Designing a minibinder against a four-helix bundle protein

A phenylalanine on the last helix of the target, a four-helix bundle protein from Bacteroidota, offers a large nonpolar side chain in a site otherwise rich in charged and polar residues. The binder is a helical minibinder of 63 residues.

Target sequence: MRNFKELKIWQKGFQIAINCFRITETFPQQEKFGLALQINKSGVSIPSNIAEGSSRSSDKDYNRFIEIALGSSFELETQLLIAREVKYGNQELIGNTLAILTEEEKMITAFRETLTTAEKPQAKS

Starting binder: MKLTVEELQRLAREAAGDEEKMEELMVILGEQKPETIKEFRDVMAARKKEGDEPAEAFFRYLR

Backbone model:
Amino acid sequence: MRNFKELKIWQKGFQIAINCFRITETFPQQEKFGLALQINKSGVSIPSNIAEGSSRSSDKDYNRFIEIALGSSFELETQLLIAREVKYGNQELIGNTLAILTEEEKMITAFRETLTTAEKPQAKS
Amino acid sequence: MKLTVEELQRLAREAAGDEEKMEELMVILGEQKPETIKEFRDVMAARKKEGDEPAEAFFRYLR
Repeated sequence: MRNFKELKIWQKGFQIAINCFRITETFPQQEKFGLALQINKSGVSIPSNIAEGSSRSSDKDYNRFIEIALGSSFELETQLLIAREVKYGNQELIGNTLAILTEEEKMITAFRETLTTAEKPQAKS
Repeated sequence: MKLTVEELQRLAREAAGDEEKMEELMVILGEQKPETIKEFRDVMAARKKEGDEPAEAFFRYLR
């Protein structure tokens, strides 16, 4: 049984979440409860859902949280792209975080697809 | 990068017991078409039933 902190998708998600707080620290004050809050929420959601899913005994429950983490990752990607376009935050850190996020999305997708196919009822034929 | 299921199986064999290579495999898998990922998973599941260690390691990594 693996500790969720040993999962690479969790470790990447955790790093992404920390980067999000670093990125939003320098946003304009009018965005403190706007785009900055949205970015930080989406960033924290990724590792949080991976950790919760890893605690579930069924692959179906696990995959449900993996799907939430994937959705949060796409939401965050959109929010970071918006921040980049409007020149909010450290632009180099946004770029680095987007690169890590793209790798994270690929890994989460692989988890989702390999977990979801475990229950195909017609596989025996 | 598009890979065949056979190429993905080779990568999975190389990744058994190696967390860094398993991470690379998961990134590569996420780049493939959904039907390719599902076929890979089905082949690995069959191999696991036969006691294949790389297949067992793959599913153990997910949990």

All structures and outcomes here are computed, and none has been tested by experiment.

The phenylalanine is target F111. At the start, the binder's helix 2 lies along target K106, M107, A110 and F111, helix 3 meets target E113 and T114, and helix 4 covers target F111 and T114. The binder's last residue reaches target R56, D59 and Y62. Each trial makes its replacements in the running best, initially the starting binder, and is compared with it.

1. Is L29A predicted to disrupt the binder's association with the target? Result: Yes, modelled association is disrupted. Leucine and alanine at this helix 2 position both only graze target A110, while binder R41 loses its packing on target T117. Leucine may support the binder's own helix packing, since direct contacts explain little. The starting binder stays.

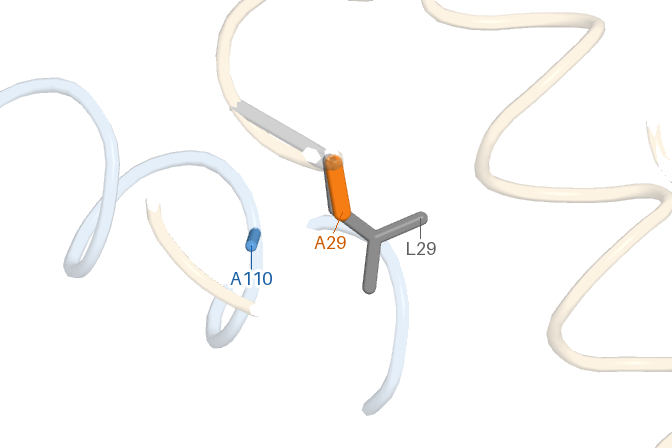
L29A near target A110, with the old side chain gray, the new one orange and target residues blue. Each close-up shows one of several predicted models, with close polar atoms joined by dashes; a bond that most other predictions lack is treated as absent in the text.

2. Do E23Y and K38R sacrifice predicted binding strength? Result: No, predicted strength improves. On helix 2, tyrosine gives up a salt bridge to target K12 but packs against target K8, K12, E103 and M107 and hydrogen-bonds to E103. On helix 3, arginine forms a salt bridge with target E113 where lysine had no steady contact. Either could help, and both are carried forward.

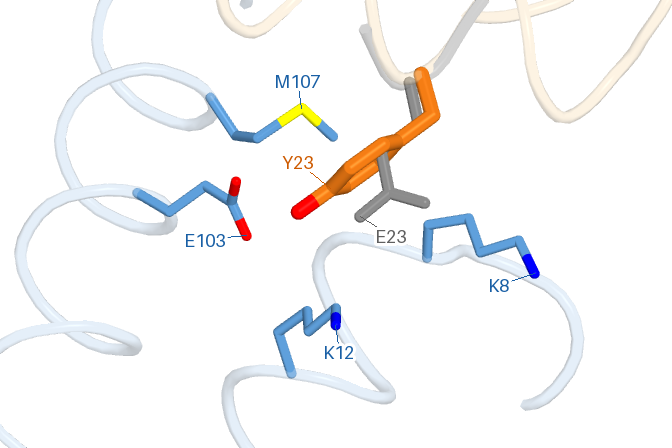
E23Y with target K8, K12, E103 and M107.

3. Imagine a binder that differs from the running best only by V27M and L62F. How would its predicted affinity compare? Result: Predicted affinity is lower. On helix 2, methionine keeps valine's contact with target E103 but leaves K106 and M107. On helix 4, phenylalanine retains target F111 and T114 but not L115. Binder M26 also leaves target A110 and F111, so looser packing may be responsible. Neither replacement is kept.

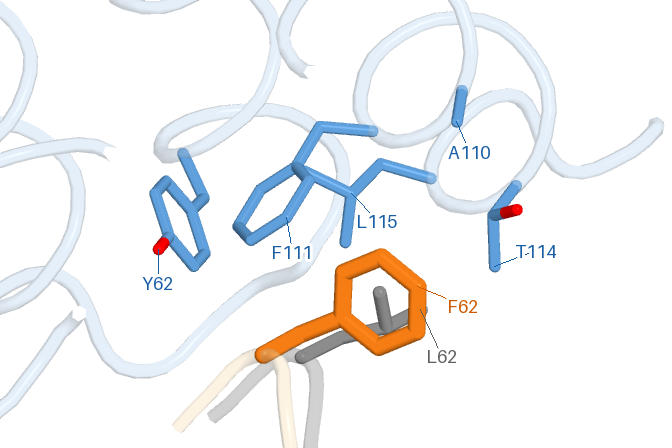
L62F with target Y62, A110, F111, T114 and L115.

4. Do E20L and L29Y improve predicted binding? Result: No, they make it far worse in the model. Leucine removes the charge that paired with target K8, and tyrosine adds bulk to helix 2 near target A110. The variant has no reliable placement on the target, so contacts cannot show which matters. Both are dropped.

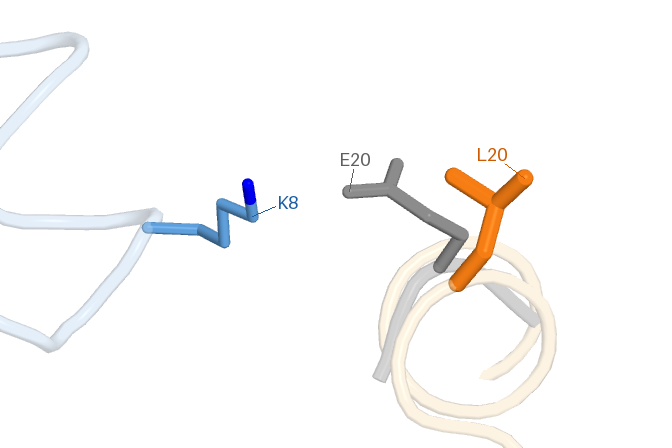
E20L near target K8, with the variant laid onto the earlier design's pose.

5. Are I37R and Y61Q predicted to disrupt association? Result: Yes, modelled association is severely disrupted. Arginine keeps isoleucine's packing on target E113 and adds a salt bridge, but binder R38 loses its own, suggesting competition. On helix 4, glutamine preserves the backbone hydrogen bond to target R2 but lacks the ring that packed on F111. The running best stands.

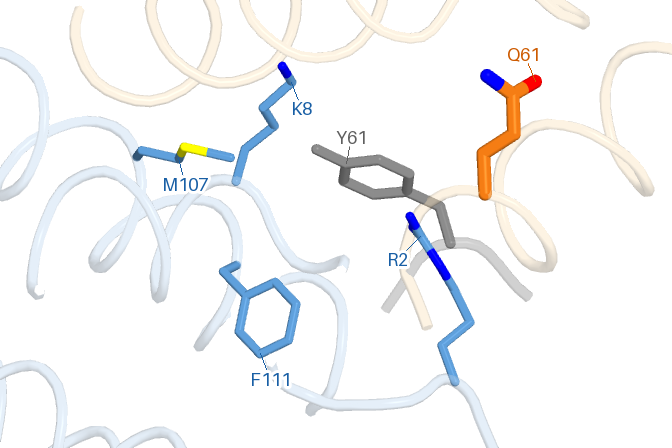
Y61Q with target R2, K8, M107 and F111.

6. Do Y23D and L29M sacrifice predicted binding strength? Result: No, predicted strength improves. Aspartate trades tyrosine's broad contacts for packing and a salt bridge with target K8. Flexible methionine settles against target A110, which leucine only brushed, and binder R63 gains a hydrogen bond to the backbone of target S57. The credit cannot be divided, and both enter the running best.

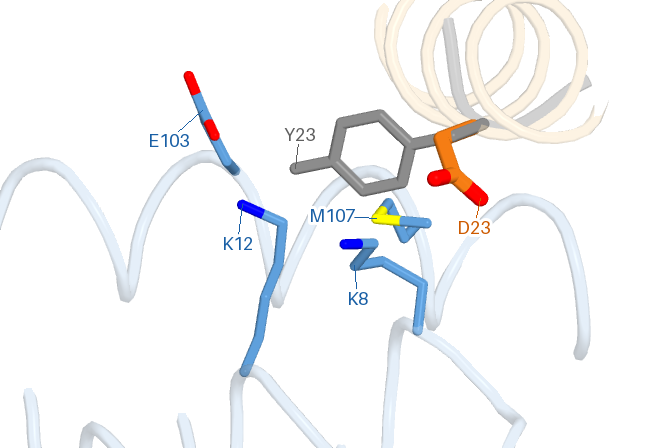
Y23D with target K8, K12, E103 and M107.

7. Suppose only D23E and R41K are made. How would predicted affinity compare? Result: Predicted affinity is much lower. The longer glutamate pairs with target K12 instead of K8 and approaches the like charge of E103. On helix 3, lysine keeps arginine's contacts with target E113 and T114 but hydrogen-bonds to T117 instead of the T116 backbone. Binder Y61 also leaves target F111. Conserving charge seems insufficient, and both are discarded.

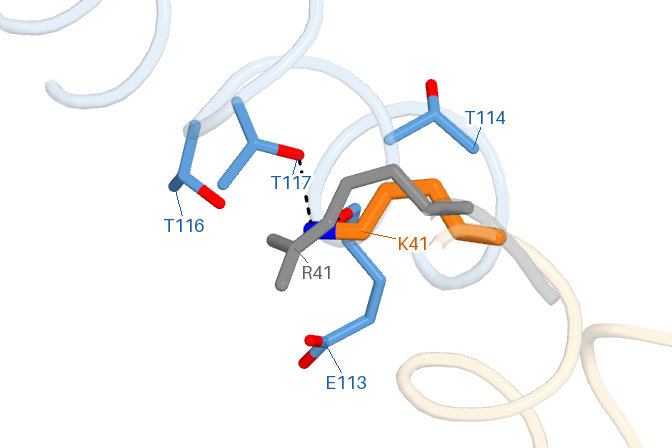
R41K with target E113, T114, T116 and T117.

8. Do D23R and F58Y improve predicted binding? Result: No, modelled binding is far worse. The reversed charge at binder position 23 pairs with target E103 instead of K8. On helix 4, tyrosine only skims target T114, where phenylalanine packed. Binder M26 and Y61 leave target F111 and binder M29 leaves target A110, suggesting a loosened nonpolar centre. Neither is retained.

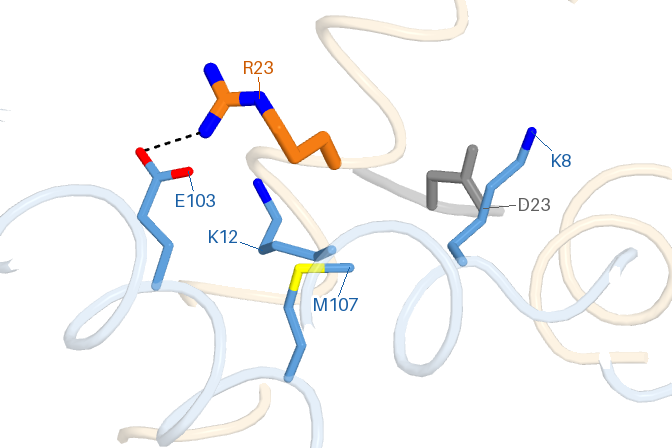
D23R with target K8, K12, E103 and M107.

9. Are M26Q and R38K predicted to disrupt association? Result: Yes, modelled association suffers greatly. Methionine on helix 2 spans target M107, A110 and F111, whereas glutamine holds only M107, hydrogen-bonding to its backbone. A polar amide probably suits this greasy patch poorly. Lysine rests against target E113 without arginine's salt bridge. Both are rejected.

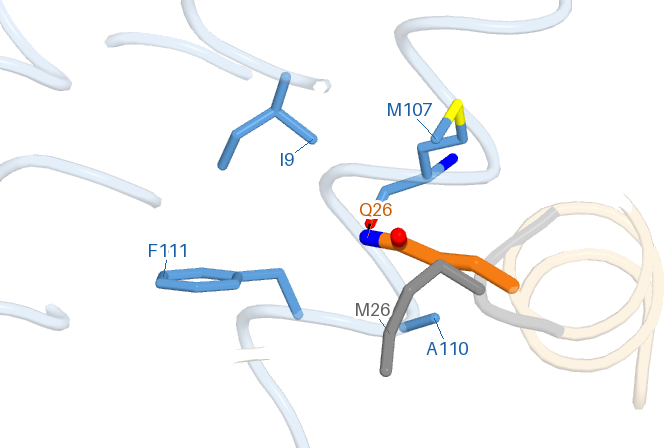
M26Q with target I9, M107, A110 and F111.

10. Do R38Q and L62V sacrifice predicted binding strength? Result: Yes, much of the predicted strength is sacrificed. Neutral glutamine reduces the salt bridge with target E113 to a hydrogen bond. The shorter valine still packs on target F111 and T114 but loses the backbone hydrogen bond to target Y62. Binder R63 releases the backbone of target R56 and S57, so the binder's end may be less well seated. The running best is unchanged.

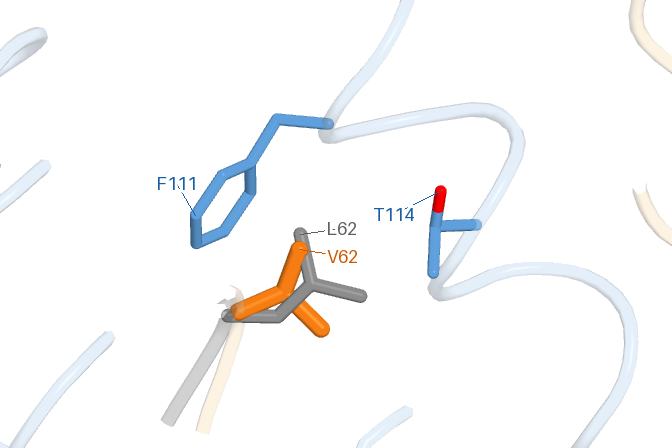
L62V with target F111 and T114.

11. Imagine a version that differs only by R63A. How would its predicted affinity compare? Result: Predicted affinity is lower. The terminal arginine hydrogen-bonds to the backbone of target R56 and S57, pairs with D59 and packs on target Y62. Alanine merely grazes target L7, and binder Y61 leaves target F111. Arginine's reach and charge appear to anchor this end, and it stays.

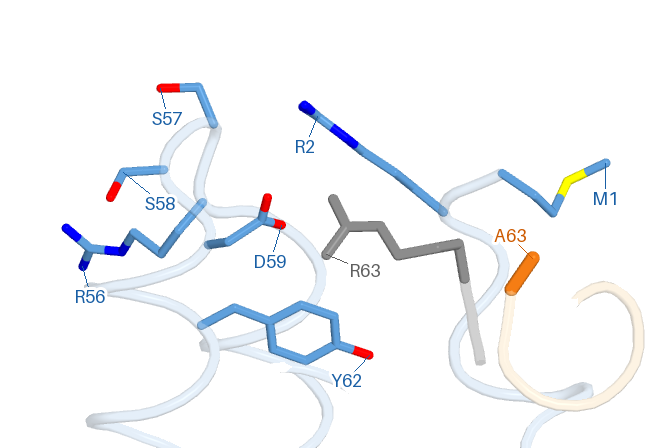
R63A with target M1, R2, R56, S57, S58, D59 and Y62.

12. Does F58S improve predicted binding? Result: No, it makes predicted binding far worse. Phenylalanine packs on target T114, and with small, polar serine the model finds no dependable binding position. The size of the loss suggests that the ring also supports the binder's fold. F58 remains.

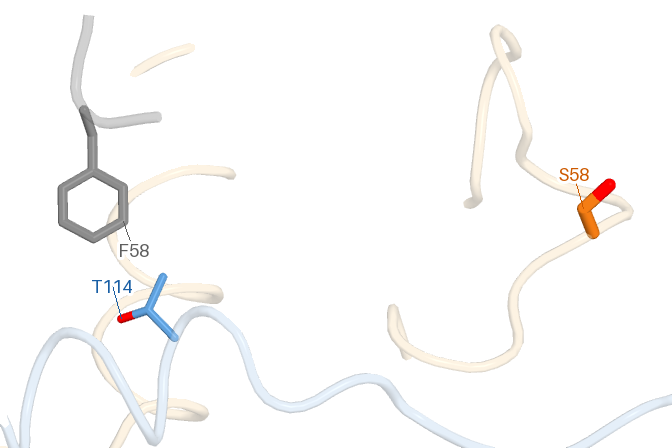
F58S near target T114, with the variant laid onto the earlier design's pose.

13. Is R38S predicted to disrupt association? Result: Yes, modelled association is disrupted. Short, uncharged serine makes no lasting target contact, and the salt bridge with target E113 disappears. Because the replacement comes alone, it supports the inference that this ion pair contributes. R38 is kept.

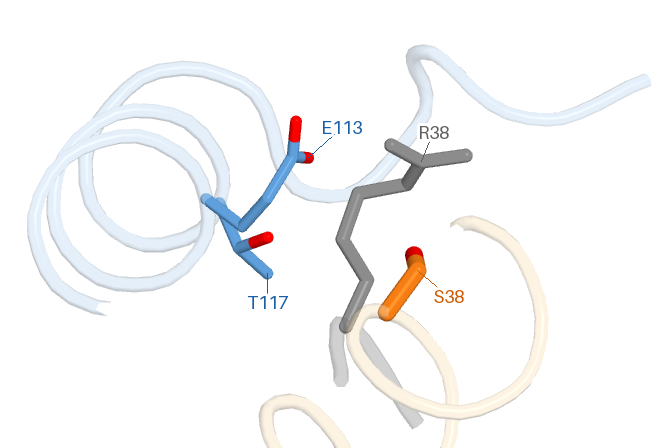
R38S with target E113 and T117.

14. Do D23N and E31F sacrifice predicted binding strength? Result: Yes, predicted strength falls sharply. These helix 2 replacements remove the negative charges that paired with target K8 and K106, respectively. Lost charge pairing is a plausible cause, but no trustworthy pose emerges to check it against. Neither goes forward.

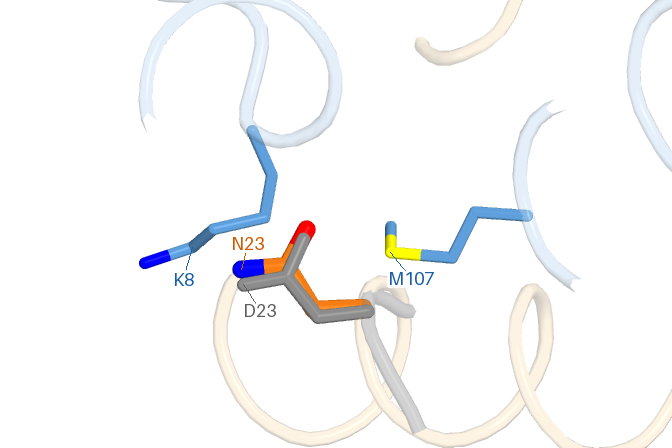
D23N near target K8 and M107, with the variant laid onto the earlier design's pose.

15. Picture the running best with only G30R and R41G. How would its predicted affinity compare? Result: Predicted affinity is lower. The binder docks differently, with the new helix 2 arginine against target F21, T24 and E25. It may be too bulky for glycine's place beside target K106, T109 and A110. Glycine at binder position 41 loses arginine's hold on target E113, T114 and T116. Both are set aside.

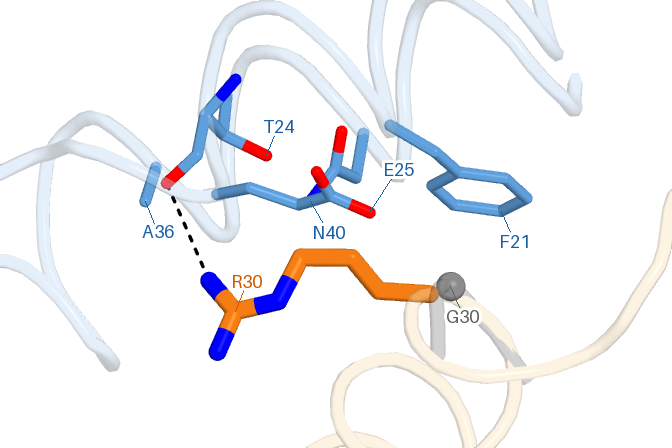
G30R with target F21, T24, E25, A36 and N40, with the old binder laid onto the new pose.

16. Do E19Y and F58N improve predicted binding? Result: No, modelled binding is far worse. The pose changes, and tyrosine on helix 2 packs on target Q30, whereas glutamate brushed target E6. Asparagine loses phenylalanine's contact with target T114. This fits a need for the nonpolar ring, though E19Y may contribute. Both are dropped.

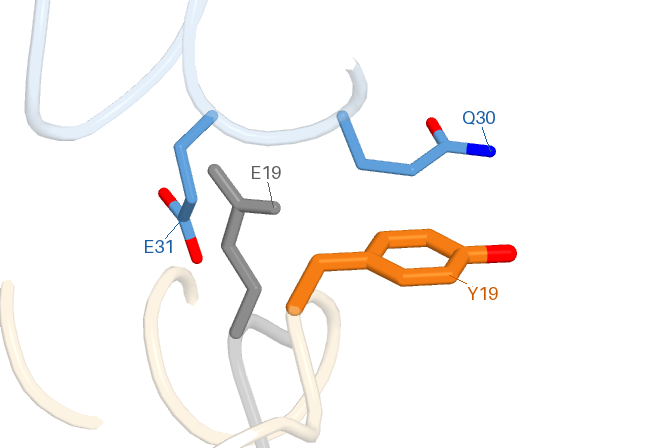
E19Y with target Q30 and E31, with the old binder laid onto the new pose.

17. Are Y61F and L62F predicted to disrupt association? Result: Yes, modelled association is badly disrupted. Without its hydroxyl, the ring at binder position 61 moves from target F111 to K8. Binder F62 keeps leucine's packing on target F111 and T114 but loses the backbone hydrogen bond to target Y62. Binder R63 leaves target R56, S57 and Y62, suggesting that the end of helix 4 shifts. The pair is not kept.

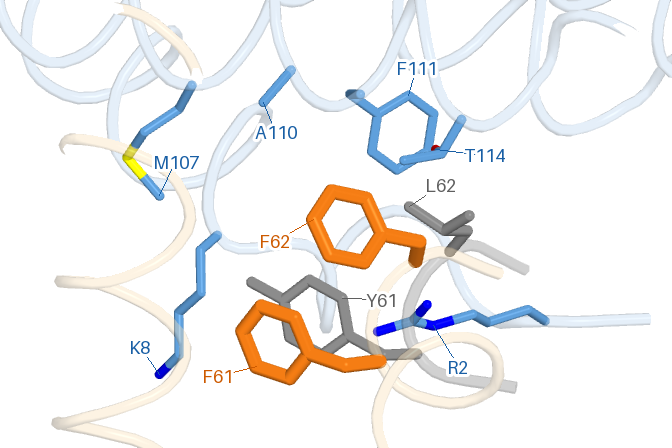
Y61F and L62F with target R2, K8, M107, A110, F111 and T114.

18. Do M26L and E31I sacrifice predicted binding strength? Result: Yes, the predicted loss is large. The binder moves to another pose, where leucine only grazes target F21 and isoleucine has no stable contact. Branched leucine may fit target M107, A110 and F111 less well than methionine, and isoleucine cannot form glutamate's salt bridge with target K106. The running best holds.

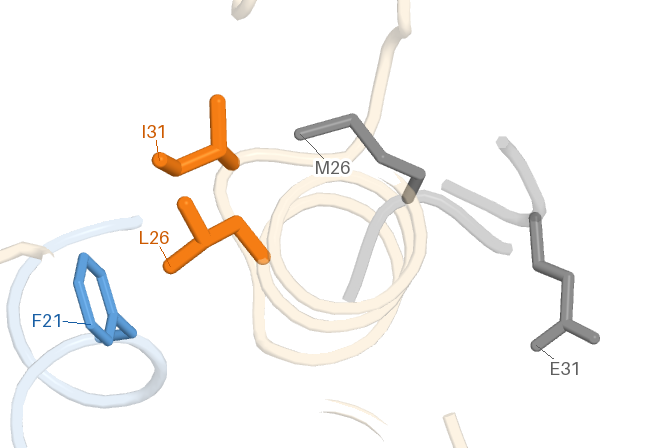
M26L and E31I with target F21, with the old binder laid onto the new pose.

19. Imagine a version that differs only by L62F. How would its predicted affinity compare? Result: Predicted affinity is higher. Phenylalanine keeps leucine's packing on target F111 and T114 and its backbone hydrogen bond to target Y62. The unchanged partners do not explain the gain, though the larger ring may fill the space better. This points to Y61F as the trouble in trial 17 and, less surely because the background differed, to V27M in trial 3. L62F is carried forward.

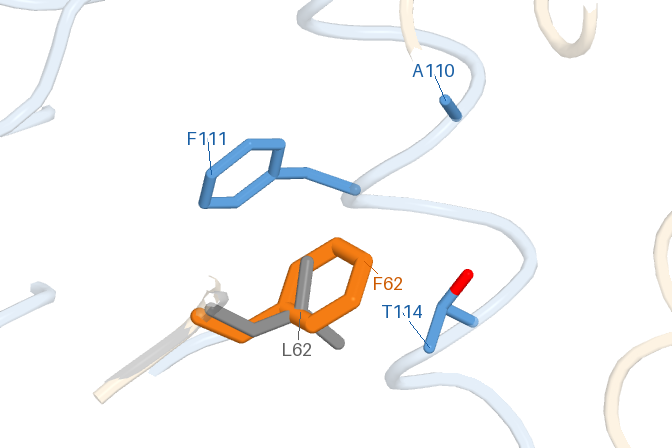
L62F with target A110, F111 and T114.

The overall best carries E23D, L29M, K38R and L62F. It is predicted to bind far better than the starting binder, and its modelled interface is confident.

Final binder: MKLTVEELQRLAREAAGDEEKMDELMVIMGEQKPETIREFRDVMAARKKEGDEPAEAFFRYFR

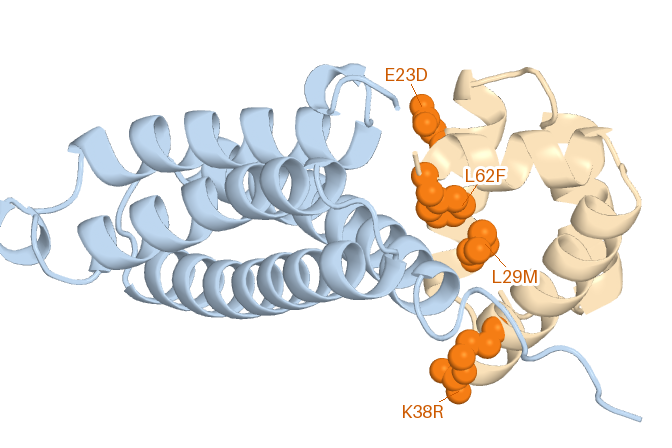
The final complex, with the target pale blue, the binder pale orange and side chains that differ from the start as orange spheres.

The predictions favor close nonpolar packing over target M107, A110, F111 and T114. On the binder, that means methionine at 26 and 29, valine at 27, phenylalanine at 58 and 62, and tyrosine at 61. Around this centre they favor arginine at binder position 38 for target E113, at 41 for the target backbone from E113 to T116, and at 63 for target R56, S57 and D59. They also favor aspartate at binder position 23 beside target K8 and glutamate at 31 beside target K106.

The evidence is firmest for binder positions 38, 58, 61, 62 and 63, since the other preferences rest mainly on paired replacements. The predictions argue against shrinking binder residues 29, 38, 58 or 63, removing the hydroxyl at 61 and, more tentatively, putting a polar side chain at 26 or stripping the negative charges that face the target's lysines.